# Fitting an antibody to a helical face of ribonuclease VapC

Some protein surfaces ask a binder to do two jobs at once: cover greasy side chains and satisfy the charged and polar groups beside them. This site on the bacterial ribonuclease VapC posed that problem, with tryptophan, leucines and alanines lying among arginines, glutamines and glutamates.

Target sequence: MRVLLDTSVIVPALRGQQTLWERLQDVESAYLCVPVLAELLTGALRASNPPEAIAAVRQFASRFPPVLPCDEQTAALYAEIESHLRQQGTPIPVNDLWIAAVARQHHLLLATRDAHYERIPQLQVEVW

Starting antibody Fv: VH: EVQLVESGPSLVKPSQTLSLTCSVTGDSITNHEENWIRKFPGNKLEFMGYIFLRRNIFYKPSLKSRISITRDTSKNQYFLQLNSVTAEDTATYYCARWNFFTDGFFKLTTYWGQGTSVTVSS VL: DIQMTQTTSSLSASLGDGITISCRASQDIFYVLNWYQQKPDGTVKLLIYYASNLASGVPSRFSGSGSGTDYSLTISNLEQEDIATYFCQQIDPLPETFGGGTKLEIK

Modelled complex:
């Protein structure tokens, strides 16, 4: 299976938890997207040693396929997802909308610790 | 106590394929990367490529048409193939393992083999 | 490819001295830089990871610093065992690249 990794599964791995690494052995390919990278770098700037944390995040990200950007197709999917969730009265954070849109755009299974993604139509979610 | 040992031929003829094996012992973690690096006469180091996890493979672009890195997880072995070698491929070849985020957050540990000398000559 | 430049290829110093080896990248590399020691017997050891972090088992007389394009390895209180060649390596962006090395001799 081809997965998009959410921040909530990556952060424990960067903190030395082996369960993500064991799960990653079983996937065909894993991807990062720009909104996830932004969250990781934001967290690195708040770490006790920001230079070390920045380097760790950059090295981690570089080992996956090129980080998936947000483009015009992503924006259209974002709008569709946001409009659907607003109609349902179940909004999610803005960055999570972007992450979900990238996952749908590329037909990726979203690996996350956040079950609120399961409300999104045409998105496969696996809670890790 | 992680140990890496390179093995393979010390002499390869031009136009043939160089095949090297890296055997790894003493490591039980899964968040590692296996690298192939070579040192030319004159002490210049060149990164050749890596395999990360099971399927994340990267080749240096200048080598991409000639290089293959594979693994056998049952034997904890990693393999380098370099096709169509020339005298310019004469070097000492190293395998190296990087263990990411061991012993807590953001820590990096590396292990290198002793290197194996390969001469490409008629 | 990122060019990593160690302008000093050979360096001679006395026991007990301090030295600094410089490494310059052709563009910003955001601390994603390691320092390695290669002993005369060919063995390679990580000294410093992510610009400034001392690797496990490495003596505290080794230190790293820098940011952006300019990075340094400092060795204080030189000992006979420090005779080696020292390499910097950047790891992101790909492909990884090494500096040309600095050979340290103790006179």

Residues are numbered sequentially along each chain, without an antibody numbering scheme. All complexes were modelled, and the binding outcomes are predictions drawn from them, with nothing measured. A script chose the replacements, applying each set to the best design so far, called the working design.

## The heavy-chain edge at target W21

Carrying heavy-chain N31F+F100I, the binder was predicted to bind less well than the starting design. Heavy-chain N31 had hydrogen-bonded to target Q18 and rested against W21. Phenylalanine touched target W21, E22 and Q25 but could not make that bond, while heavy-chain I100 still lay against target Q59. Losing a polar partner may have mattered, though the two replacements were not separated.

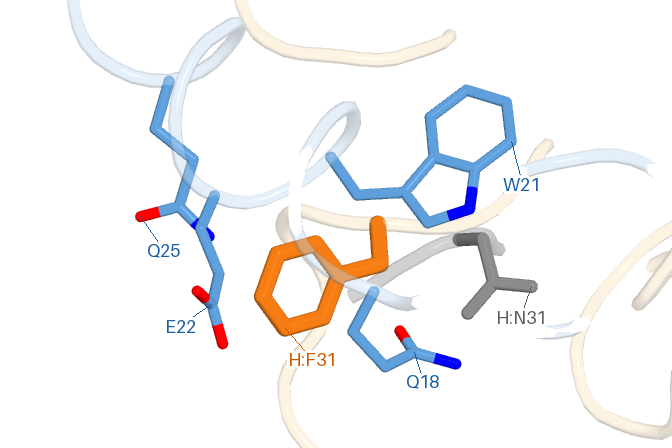
Heavy-chain N31F by target Q18, W21, E22 and Q25, with the old side chain gray, the new one orange and target residues blue. Only one of the repeated predictions is pictured each time, with dashes for its possible hydrogen bonds; the description keeps to bonds found in a majority of the models.

Relative to the working design, heavy-chain F52I with light-chain I91V made the predicted interaction weaker. The ring of heavy-chain F52 had spanned target W21, R63 and F64, whereas isoleucine reached only W21. Light-chain V91 preserved the packing on target Q59 and the backbone hydrogen bond to R63, so the lost ring seemed the likelier cause.

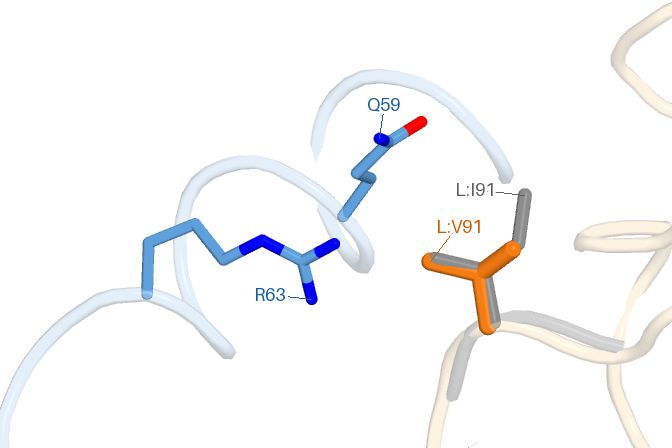
Light-chain I91V beside target Q59 and R63.

## Around target R63

Predicted affinity decreased following light-chain Y31Q+E96W. Light-chain Y31 had packed against target P51, which glutamine only grazed. Light-chain W96 lay against target S62 and R63, replacing the glutamate's salt bridge to R63. The new packing apparently did not repay what the pair gave up.

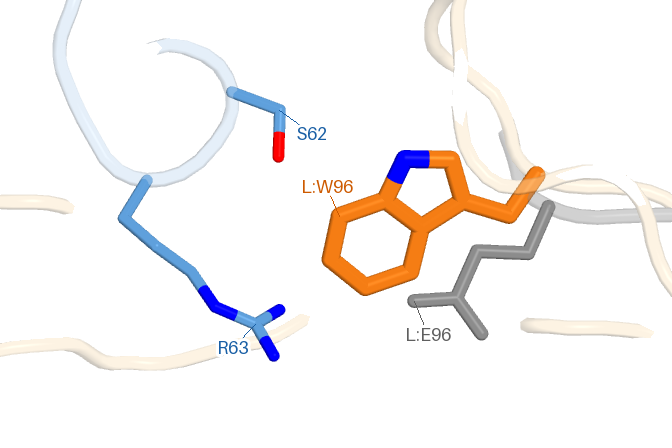
Light-chain E96W beside target S62 and R63.

The heavy-chain Y50W+G104Y variant also had lower computed affinity than the working design. Heavy-chain W50 leaned on target R63 as tyrosine had, and position 104 made no lasting contact before or after. Elsewhere, hydrogen bonds to target Q18 and R63 disappeared, suggesting that the added bulk disturbed the fit.

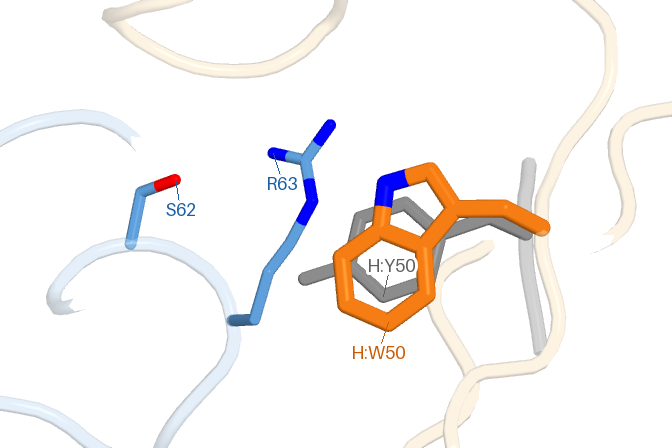
Heavy-chain Y50W near target S62 and R63.

With heavy-chain E33W+F101W, modelled binding was impaired. Heavy-chain E33 traded its salt bridge with target R63 for tryptophan packing on R63 and F64. Heavy-chain F101 had nestled against target L14, W21 and A56, but the larger ring merely brushed L14. Despite new backbone hydrogen bonds elsewhere, the design had lost both a charge pair and a hydrophobic fit, and either could have been responsible.

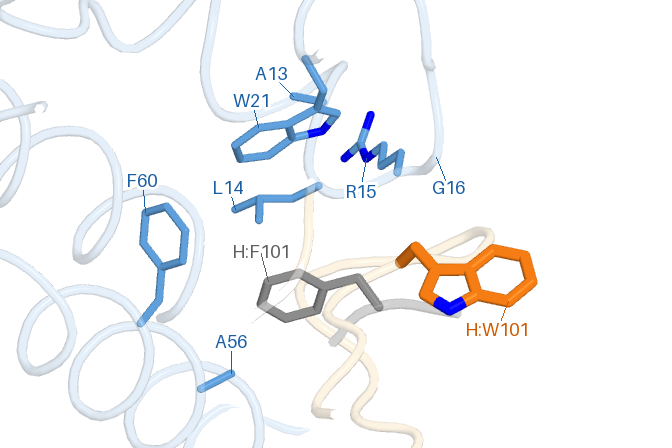
Heavy-chain F101W among target A13, L14, R15, G16, W21, A56 and F60.

Light-chain I91E+E96F made the predicted interaction stronger, and both replacements entered the working design. Light-chain I91 had offered packing on target Q59 and a backbone hydrogen bond to R63. Glutamate instead formed a salt bridge with R63, a hydrogen bond to Q59 and a backbone hydrogen bond to S62. Light-chain F96 gave up the old salt bridge and packed against R63.

In effect, the acid moved and a ring took its former place. Arginine can use both, since its flat, charged tip pairs with carboxylates and lies well against aromatic faces. That may explain the gain, though neither replacement was tried alone.

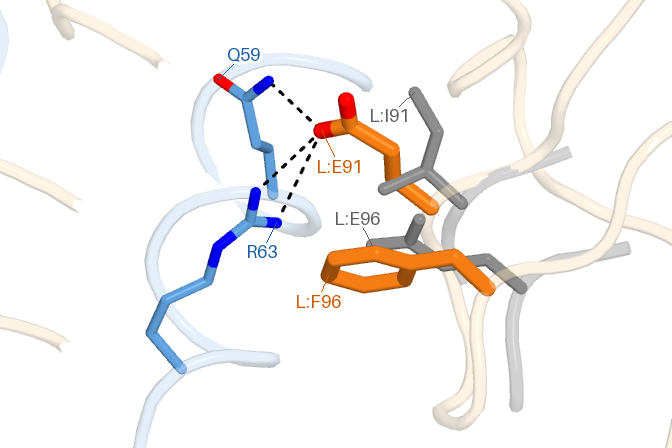
Light-chain I91E+E96F beside target Q59 and R63.

## The hydrophobic contacts and their borders

Computed affinity fell sharply following heavy-chain L53F+F105W with light-chain Y31I+F96S. Heavy-chain position 53 kept target L24 but exchanged W21 for F64, and position 105 shifted from target R15 to L14. Light-chain position 31 kept target P51 while swapping I54 for E52. Only light-chain S96 lost steady contact altogether, removing a ring from target R63. That made it a suspect, although four simultaneous changes left the cause open.

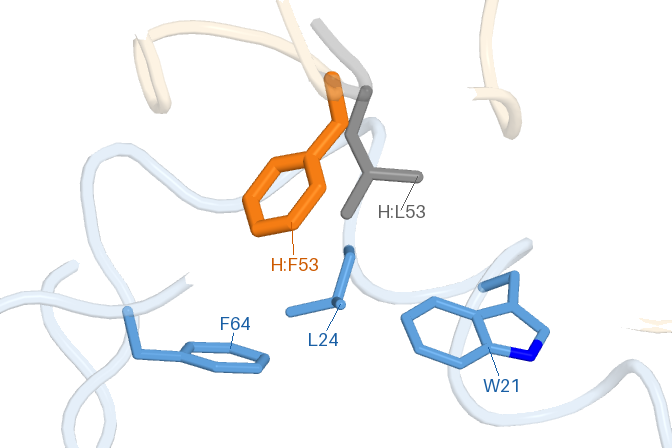
Heavy-chain L53F near target W21, L24 and F64.

The heavy-chain Y50F+F106V variant was predicted to have lower affinity than the working design. Heavy-chain F50 still packed on target R63. Heavy-chain F106, however, had covered target L14, E52, A53 and A56, and valine reached only A56. Small alanines leave room for a broad side chain, and valine probably could not fill it.

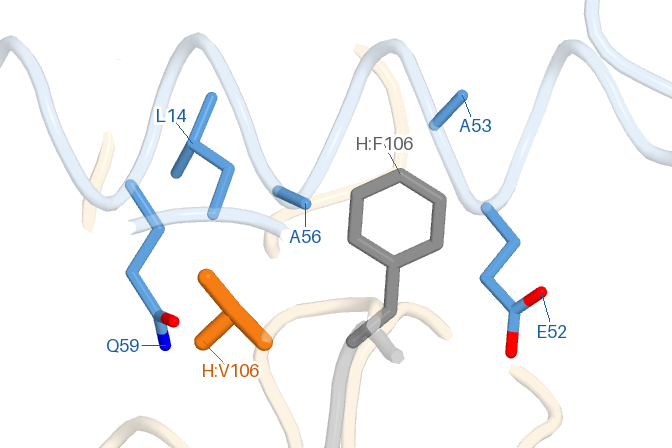
Heavy-chain F106V near target L14, E52, A53, A56 and Q59.

Carrying heavy-chain T30K+F100L and light-chain F30Y+P93K, the binder improved in predicted binding, and all four were carried forward. Heavy-chain T30 had only skimmed target Q25, whereas K30 packed against it and made a backbone hydrogen bond. Neighbouring N31 regained contacts with target Q18 and W21. Heavy-chain L100 retained packing on target Q59 and R63, as did light-chain Y30 on R58.

Light-chain K93 replaced a proline that had no steady contact and put a positive charge near target R58, which would ordinarily be unfavorable. Closer contact around Q25 may have outweighed this, but no single replacement could be credited.

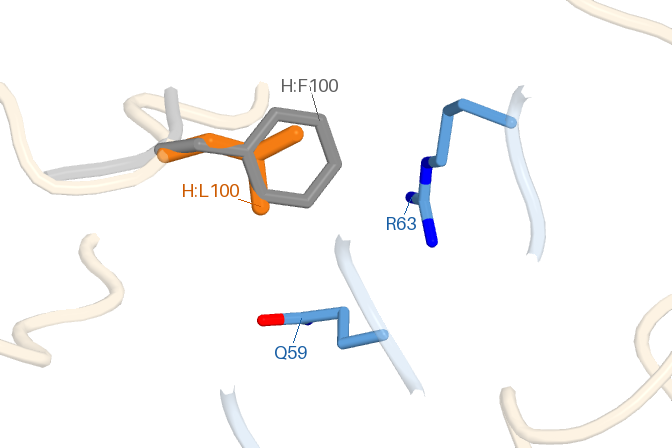
Heavy-chain F100L beside target Q59 and R63.

Heavy-chain L53I with light-chain N53Q left the modelled interaction about as strong as before, so neither was kept. Heavy-chain I53 held target L24 and Q25 but let go of W21. Light-chain Q53 still touched target E52, without asparagine's hydrogen bond. Heavy-chain R54 also lost its salt bridge to target D26. The contacts did not explain why these losses cost so little.

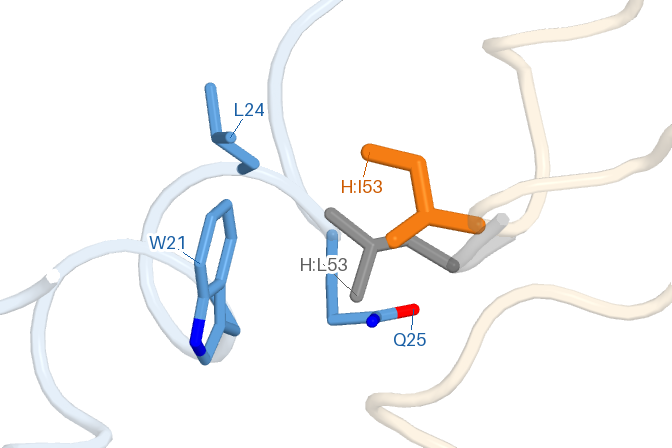
Heavy-chain L53I near target W21, L24 and Q25.

## The loops facing target Q59 and R63

Expected affinity decreased following heavy-chain E33Y+T102I. Heavy-chain Y33 packed on target R63 and hydrogen-bonded to its backbone, but the salt bridge was gone. Heavy-chain I102 made only glancing contact with target Q18, where threonine had packed. Both designs that put a ring at position 33 fared worse, hinting that its charge mattered, though each carried another replacement.

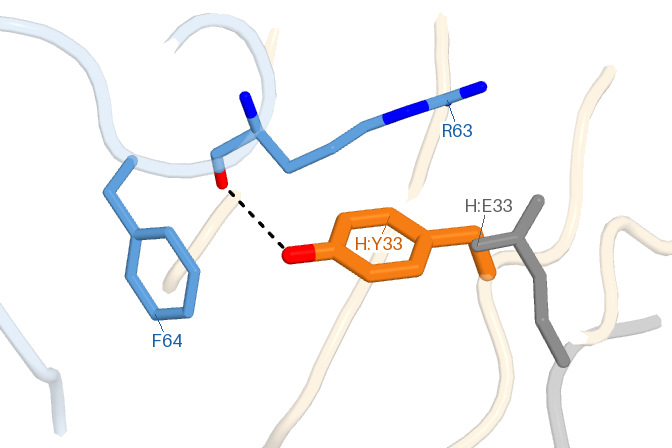
Heavy-chain E33Y beside target R63 and F64.

The heavy-chain Y50T+L100I variant roughly matched the working design in predicted affinity and was not adopted. Heavy-chain Y50 had by then been hydrogen-bonding to the target R63 backbone, while threonine made no lasting contact. Heavy-chain I100 packed on target Q59 and R63 just as leucine had. The tyrosine therefore seemed dispensable, and either aliphatic side chain appeared to serve at position 100.

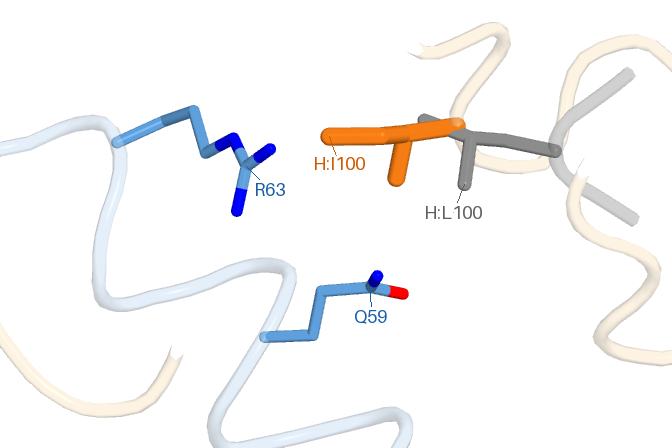
Heavy-chain L100I beside target Q59 and R63.

With light-chain V32I+F96S, predicted binding was severely impaired. Light-chain I32 kept valine's contacts with target A55 and Q59 and added R58. Light-chain S96 lost the ring's packing on target S62 and R63. Serine here was common to both large drops, which strengthened the inference that the ring was important, without isolating it.

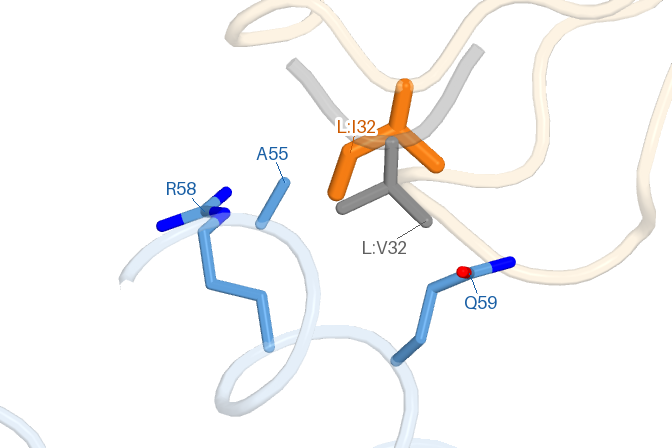
Light-chain V32I near target A55, R58 and Q59.

Heavy-chain Y50D with light-chain E91K made the computed interaction neither clearly stronger nor weaker, and the working design stood. Light-chain K91 lost the salt bridge to target R63 and the hydrogen bond to Q59, but packed on Q59 and kept the backbone bond to S62. Heavy-chain D50 replaced tyrosine's hydrogen bond to the R63 backbone with a salt bridge. One acid may have stood in for the other, suggesting that R63 could accept this partner from either chain.

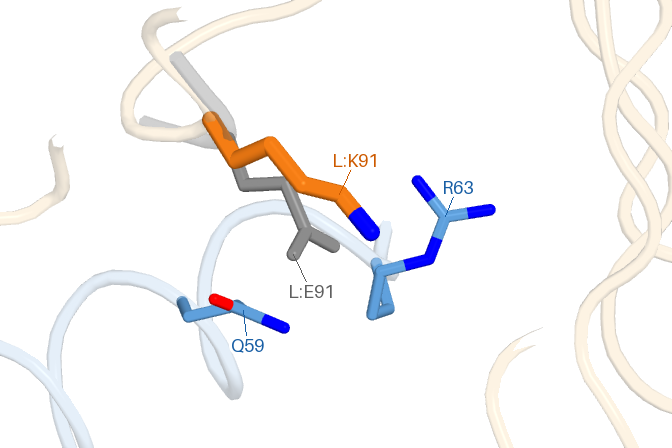
Light-chain E91K beside target Q59 and R63.

## What this face of VapC asks for

The best design combined heavy-chain T30K+F100L with light-chain F30Y+I91E+P93K+E96F. It was predicted to bind far better than the start, with a confidently modelled interface.

Final sequence: VH: EVQLVESGPSLVKPSQTLSLTCSVTGDSIKNHEENWIRKFPGNKLEFMGYIFLRRNIFYKPSLKSRISITRDTSKNQYFLQLNSVTAEDTATYYCARWNLFTDGFFKLTTYWGQGTSVTVSS VL: DIQMTQTTSSLSASLGDGITISCRASQDIYYVLNWYQQKPDGTVKLLIYYASNLASGVPSRFSGSGSGTDYSLTISNLEQEDIATYFCQQEDKLPFTFGGGTKLEIK

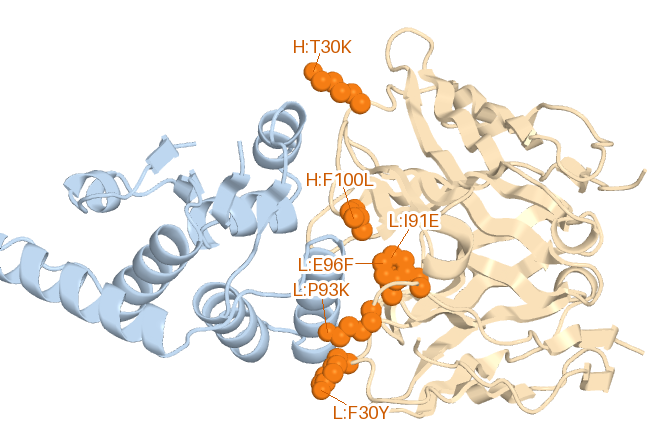
The whole final complex, with the target pale blue, the binder pale orange and side chains that differ from the start as orange spheres.

The predictions favored surrounding target R63 with both acids and rings. Heavy-chain E33 and light-chain E91 supplied the charges, with heavy-chain D50 a possible alternative to the latter. Heavy-chain F52 and light-chain F96 supplied the aromatic faces.

They also favored phenylalanines at heavy-chain 101 and 106 over the patch around target L14 and A56, an aliphatic residue at heavy-chain 100, and light-chain Y31 against target P51. Along the polar edge, the best model used heavy-chain K30, N31 and R54 to engage target Q18, Q25 and D26, while light-chain D92 paired with target R58.

Because replacements always came in groups, these preferences remain inferences. The predictions argued most strongly against serine at light-chain 96. They also discouraged shrinking heavy-chain F52 or F106, exchanging heavy-chain E33 for a ring, and adding bulk for its own sake: every design that introduced tryptophan was predicted to bind more weakly.